Mutations in a helical minibinder against ClpS

The starting design was a 78-residue minibinder with two helices joined by a loop, both lying against the bacterial ATP-dependent Clp protease adapter protein ClpS. All structures and binding effects described here were model predictions, not experimental findings.

Target sequence: MIVAESTPRQKQSPQTAAQTQPAEAWRVVVLNDPVNRMSYVVMVLRRVFGFDEPRARQHMLQVHEQGRSIVWTGTREQAEAHLFSLHQWHLTAIIQADETS

Starting binder sequence: AEDKEDKLDKLFEEFEKLVKKFQKFFKKFLKYRKKGKGKGSDGKGSDNNPKSPKKLFAKLMKKFQELWKRIQKFFEDD

A model of the two together, with the target as the first chain:
């Protein structure tokens, strides 16, 4: 009976390299920004992430209503590239690790 | 009618190209800092060297800001 000992996977260990790719799930999260107009935010989301207009508007409304919206998830390096791009578009954004350690 | 949208598309396209150029420059800039290994002191080369990486970074950021400002005019109906 193997209970409780939930050891977080810190690094890839050799014995599980074939089955467990590091689930580097990093989220790109757009935060509320009073400076940018809603239509501008929608346009940036469509251009950066390829959303169609309804989806981009849904994310924008989440940002407005809940203060944040998760717009992308994937590897850390890609999330950082998206964060940099969003910052150049003057959107307020962060990235967050979605690790279960 | 579509003139505004065509101009916005061109501005976004220019902005995207500038982002790609900046990412290549930034990647090279990060390599330069890591190779310094002098670690901790690498952010101090901020003297008044006009070609210092920090000065070039600031100039590019100004260009981004100028383009962004032009884009914002399309959202203000002046």
């Amino acid at each position: 009976m193997i209970v409780a000992e939930s050891t977080p996977r810190q690094k890839q260990s050799p014995q599980t390299a074939a089955q467990t790719q590091p689930a580097e799930a990093w989220r790109v999260v757009v935060l509320n920004d009073p400076v940018n107009r809603m239509s501008y935010v929608v346009m940036v989301l469509r251009r950066v992430f390829g959303f169609d207009e309804p989806r981009a508007r849904q994310h924008m409304l989440q940002v407005h209503e809940q203060g944040r919206s998760i717009v992308w998830t994937g590897t850390r390096e890609q999330a950082e590239a998206h964060l940099f791009s969003l910052h150049q578009w003057h959107l307020t954004a962060i990235i967050q690790a979605d690790e279960t350690s | 009618a579509e003139d505004k949208e065509d101009k916005l598309d061109k501005l976004f396209e220019e902005f995207e190209k500038l982002v790609k150029k900046f990412q290549k420059f930034f990647k090279k800039f990060l390599k330069y800092r890591k190779k310094g290994k002098g670690k901790g002191s690498d952010g101090k080369g901020s003297d008044n060297n006009p070609k210092s990486p920090k000065k070039l970074f600031a100039k590019l950021m100004k260009k981004f800001q100028e383009l962004w400002k032009r884009i914002q005019k399309f959202f203000e109906d002046d």

On the binder's first helix, Leu8 rested on target Met43, Asp9 formed a salt bridge with Arg47, and Phe12 covered Met43, Val44, Arg47 and Trp89. Binder Phe15 met target Gln88 and Trp89, while Phe22 met Phe84. On the second helix, binder Phe64 lay against target Gln88, and Trp68 hydrogen-bonded to Tyr40 beside Trp89 and His90. Binder Ile71 contacted target Tyr40 and Trp89, and Phe75 covered Ser39 and Tyr40, with a backbone hydrogen bond to Arg37. Each mutant was built from the running best and compared with it.

Here p.Leu8Phe + p.Glu76Asp lowered predicted binding. The first-helix leucine on target Met43 became a bulkier ring, and a second-helix glutamate at the edge of target Arg37 was shortened. Crowding at Met43 was possible, but the mutant could not be placed reliably on the target, so its contacts were unknown.

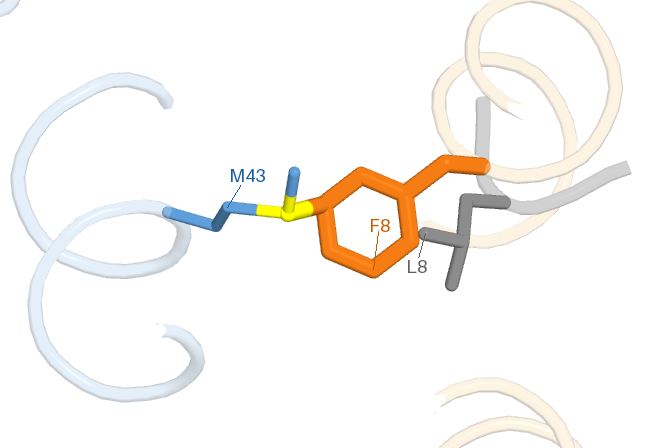
Close-up of p.Leu8Phe near target Met43, with the old side chain in gray, the new one in orange and target residues in blue. Only one of the repeated predictions is pictured each time, with dashes for its possible hydrogen bonds; the text counts only contacts that most of the models share.

The first-helix set p.Phe15Tyr + p.Glu16Asp + p.Val19Pro made the binder bind worse in the model. No dependable binding position emerged. Binder Phe15, against target Gln88 and Trp89, gained a hydroxyl, while Glu16 and Val19 had only grazed Arg47 and Ser85, respectively. Proline lacks the amide hydrogen that a helix needs and may have distorted this one.

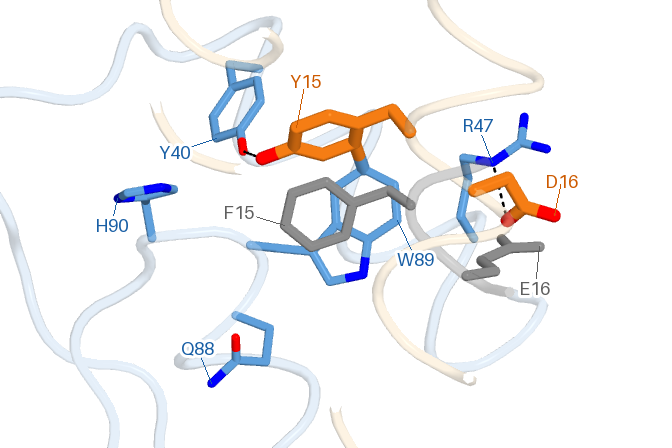
Close-up of p.Phe15Tyr and p.Glu16Asp with target Tyr40, Arg47, Gln88, Trp89 and His90.

Carrying p.Glu16Leu + p.Phe64Leu + p.Glu76Tyr, the design was predicted to be a weaker binder than the running best. Its placement was uncertain. It had lost the aromatic ring on target Gln88 and the acids near Arg47 and Arg37, which may have made it less complementary to those positive residues.

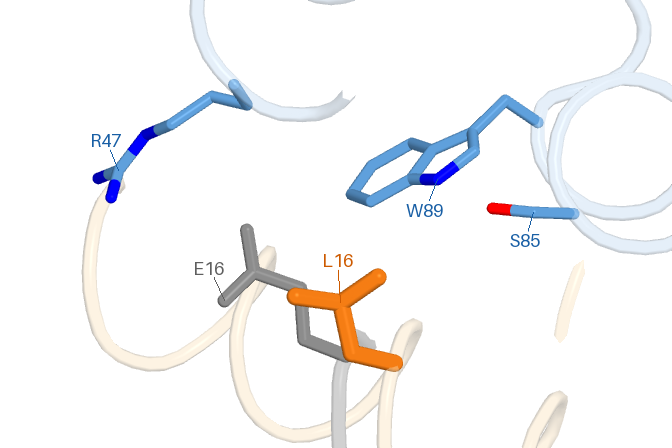
Close-up of p.Glu16Leu, laid onto the earlier design's pose, with target Arg47, Ser85 and Trp89.

With p.Phe15Gln + p.Gln23Trp, the binder was expected to bind less readily. No convincing complex formed. Polar glutamine probably covered target Trp89 less well than phenylalanine had, although the large tryptophan introduced farther along the first helix, near target Ala81, could also have interfered.

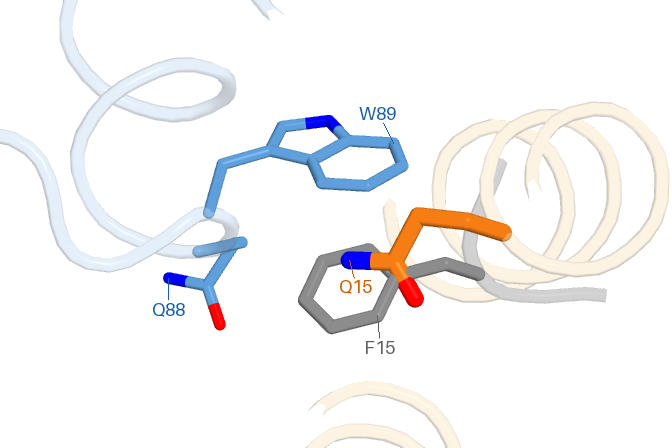
Close-up of p.Phe15Gln with target Gln88 and Trp89.

Put simply, p.Phe12Tyr + p.Gln23Arg + p.Phe75Asp loosened the predicted hold on the target. The arrangement of the complex was unresolved. A hydroxyl at the largely nonpolar Met43 and Trp89 patch of the target, a positive charge near Ala81, and an acid replacing the ring on Tyr40 could each have been costly. The starting design remained the running best.

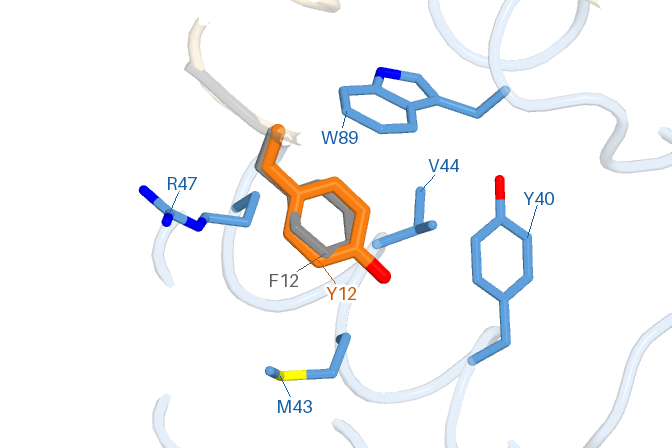
Close-up of p.Phe12Tyr, laid onto the earlier design's pose, with target Tyr40, Met43, Val44, Arg47 and Trp89.

The pair p.Gln23Tyr + p.Trp68Leu helped predicted binding and became the running best. Whereas binder Gln23 had only brushed target Ala81, Tyr23 lay against both Ala81 and Phe84. Binder Leu68 gave up the hydrogen bond to target Tyr40 but fitted against Tyr40, Trp89 and His90. Elsewhere, binder Val19 reached target Ser85 and Phe75 reached Met43. Binder Glu16 now formed a salt bridge with target Arg47, while the Asp9 contact faded. The added ring and smaller leucine may together have let the helices settle more closely.

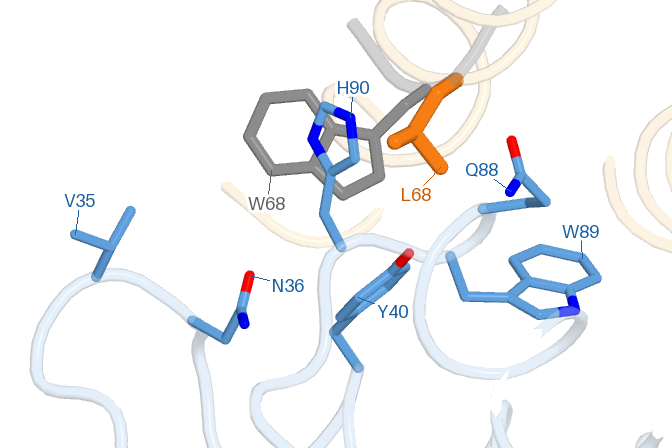
Close-up of p.Trp68Leu with target residues including Tyr40, Gln88, Trp89 and His90.

Here p.Glu16Arg + p.Tyr23Arg sharply lowered predicted binding. The model found no reliable placement. The first mutation put a positive charge where the salt bridge to target Arg47 had been, inviting repulsion, and the second removed the ring from target Ala81 and Phe84.

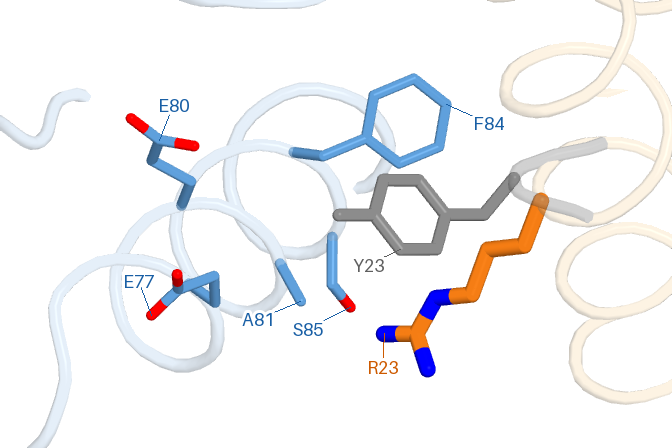
Close-up of p.Tyr23Arg, laid onto the earlier design's pose, with target Glu77, Glu80, Ala81, Phe84 and Ser85.

The set p.Phe12Asp + p.Phe22Met + p.Phe57Trp made the binder bind far worse in the model. Its position on the target was undetermined. Aspartate probably suited target Met43 and Trp89 poorly, despite the nearby Arg47. Methionine replaced the ring on target Phe84 and Gln88, while binder position 57, on the second helix, had made no lasting contact.

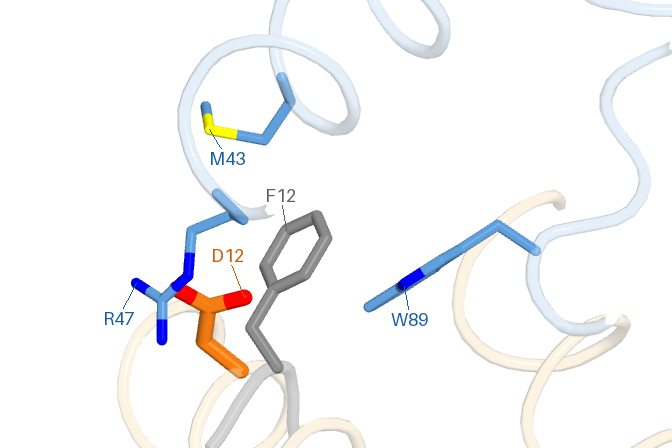
Close-up of p.Phe12Asp, laid onto the earlier design's pose, with target Met43, Arg47 and Trp89.

Carrying p.Glu16Tyr + p.Phe64Asn + p.Phe75Leu, the design was predicted to be a much weaker binder than the running best. No trustworthy complex resulted. The mutations removed an acid paired with target Arg47, put a small polar group at Gln88, and shrank the side chain covering Ser39, Tyr40 and Met43. Any of these could have contributed.

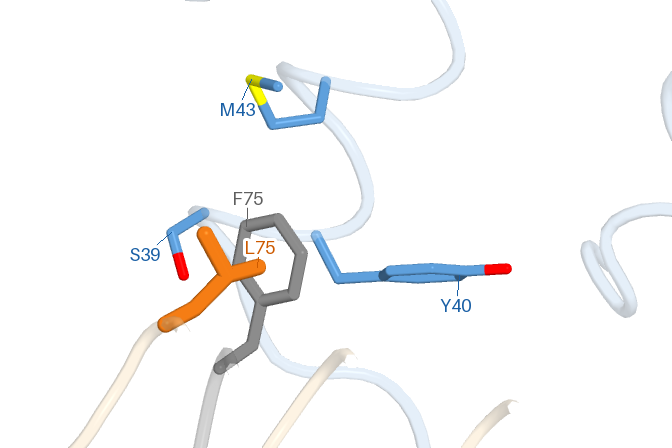
Close-up of p.Phe75Leu with target Ser39, Tyr40 and Met43.

With p.Phe12Tyr + p.Glu13Leu, the binder was expected to bind far less readily. Its contacts could not be established. Tyrosine again brought a hydroxyl to the target's Met43 and Trp89 patch, suggesting a poor match, but the neighboring acid that had skimmed target Arg47 was lost too.

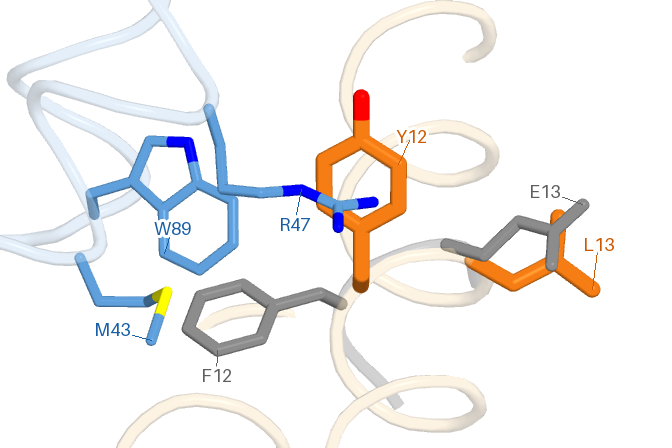
Close-up of p.Phe12Tyr and p.Glu13Leu, laid onto the earlier design's pose, with target Met43, Arg47 and Trp89.

Put simply, p.Asp9Glu + p.Phe22Tyr + p.Ser52Ala tightened the predicted hold, and all were carried forward. Binder Glu9 formed a salt bridge with target Arg47, which the shorter aspartate had by then scarcely reached. Tyr22 kept the phenylalanine's contacts with target Phe84 and Gln88, and position 52, on the second helix, stayed clear of the target. The salt bridge was the most visible explanation, though it was not tested alone.

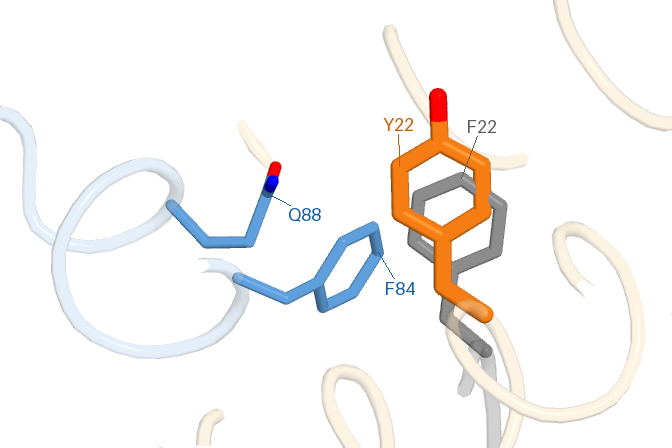
Close-up of p.Phe22Tyr with target Phe84 and Gln88.

The pair p.Phe12Ile + p.Lys35Asp helped predicted binding and was retained. Binder Ile12 touched target Met43, Arg47 and Trp89 just as phenylalanine had, so a compact nonpolar side chain appeared sufficient there. The charge reversal at position 35, on the first helix, lay outside the interface. The contacts did not explain the gain.

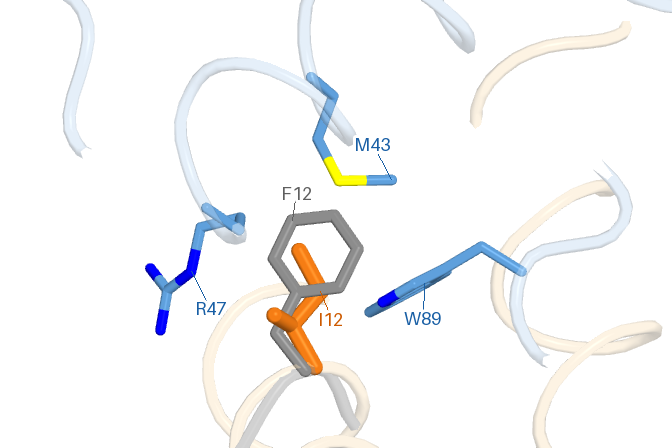
Close-up of p.Phe12Ile with target Met43, Arg47 and Trp89.

Here p.Pro53Tyr + p.Phe64Met + p.Gln72Lys, all on the second helix, raised predicted binding and gave a new running best. Binder Lys72 kept the glutamine's contact with target Tyr40 and added a hydrogen bond to His90 in a target loop, perhaps through its longer reach. Flexible Met64 preserved the contact with target Gln88, while position 53 remained off the interface. Their separate effects were unknown.

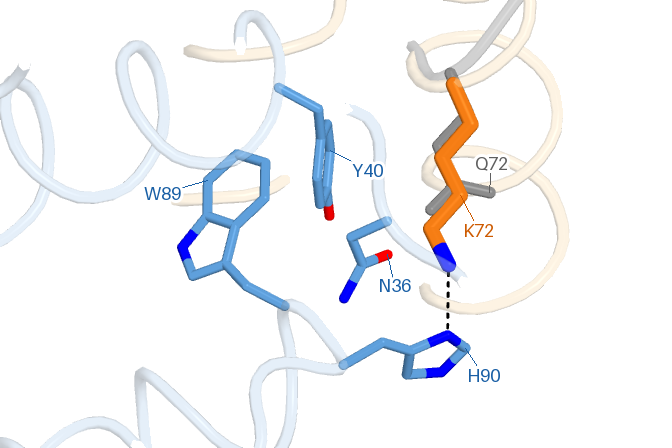
Close-up of p.Gln72Lys with target Asn36, Tyr40, Trp89 and His90.

The set p.Phe26Tyr + p.Ser46Ile + p.Asn49Glu left the binder binding about as well in the model and was not retained. On the first helix, Tyr26 settled against target Phe84, which phenylalanine had only grazed, but this brought no evident benefit. Binder loop positions 46 and 49 had no stable target contact before or after.

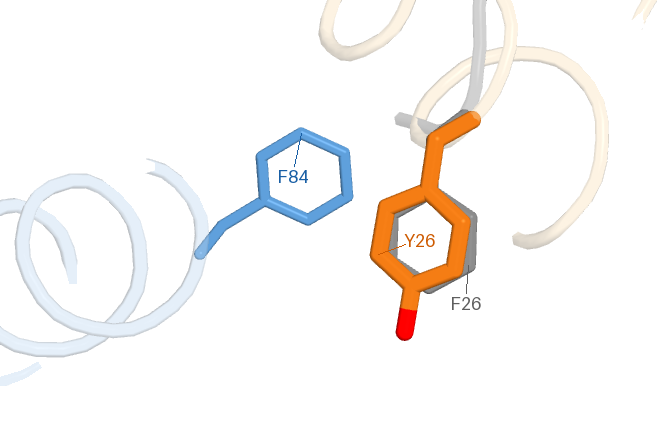
Close-up of p.Phe26Tyr with target Phe84.

Carrying p.Tyr32Ala + p.Lys51Ala, the design was predicted to bind much like the running best, which stayed in place. Neither position, on the first and second helices respectively, engaged the target in either form, which probably explained why trimming them mattered little.

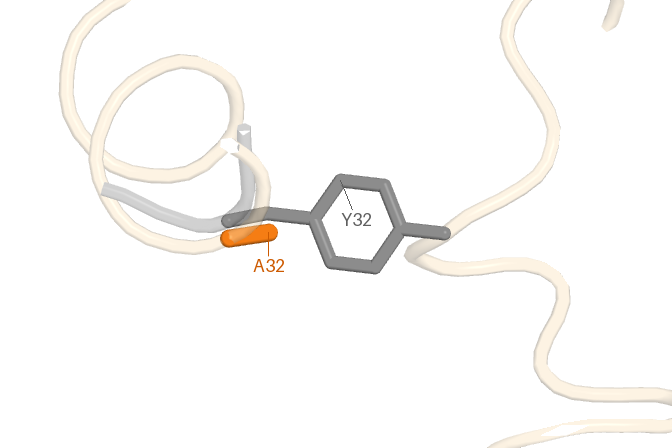
Close-up of p.Tyr32Ala, with no target residue near enough to be drawn.

With p.Phe15Leu + p.Leu68Met, the binder was expected to bind less readily. Binder Leu15 still met target Trp89 but lost Gln88, as did binder Tyr22. Met68 kept the leucine's contacts with target Tyr40, Trp89 and His90, and binder Glu16 gained packing against Arg47. Thinner coverage of Gln88 was a plausible cause.

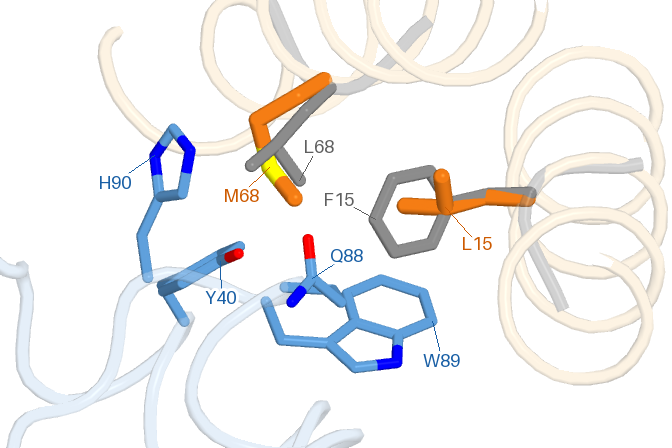
Close-up of p.Leu68Met and p.Phe15Leu with target Tyr40, Gln88, Trp89 and His90.

Put simply, p.Phe15Thr + p.Glu16Ala + p.Lys72Glu greatly loosened the predicted hold. No credible binding position remained. The mutant lacked the ring on target Gln88 and Trp89, an acid paired with Arg47, and the lysine bonded to His90, so the losses may have compounded.

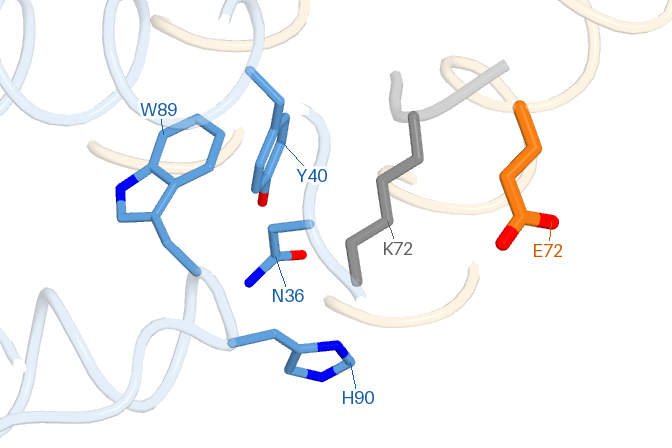
Close-up of p.Lys72Glu, laid onto the earlier design's pose, with target Asn36, Tyr40, Trp89 and His90.

The overall best design carried p.Asp9Glu + p.Phe12Ile + p.Phe22Tyr + p.Gln23Tyr + p.Lys35Asp + p.Ser52Ala + p.Pro53Tyr + p.Phe64Met + p.Trp68Leu + p.Gln72Lys. It was predicted to bind far better than the start, with a confidently modelled interface.

Final binder sequence: AEDKEDKLEKLIEEFEKLVKKYYKFFKKFLKYRKDGKGKGSDGKGSDNNPKAYKKLFAKLMKKMQELLKRIKKFFEDD

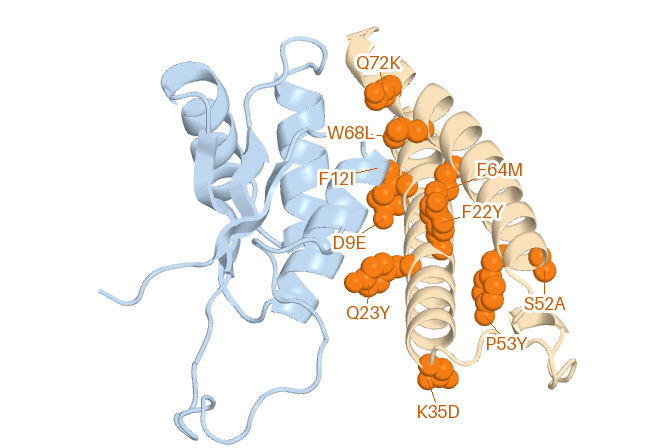
The whole final complex, with the target in pale blue, the binder in pale orange and side chains that differ from the start as orange spheres.

Because mutations always came in groups, individual preferences remained inferences. The predictions favored nonpolar side chains around target Trp89, supplied by binder Ile12, Phe15, Leu68 and Ile71, with Phe75 covering target Ser39, Tyr40 and Met43. They also favored binder Val19, Tyr22 and Tyr23 along the helical target surface from Ala81 to Gln88, and Met64 on Gln88. Polar pairing came from binder glutamates at 9 and 16 facing target Arg47, and from Lys72 reaching His90.

The changes to avoid, according to the predictions, were tyrosine or aspartate at binder position 12, arginine or tryptophan at 23, leucine or asparagine at 64, and proline within the first helix. Every mutant that replaced binder Phe15, Glu16 or Phe75 also fared worse, so the predictions favored keeping both rings and that acid.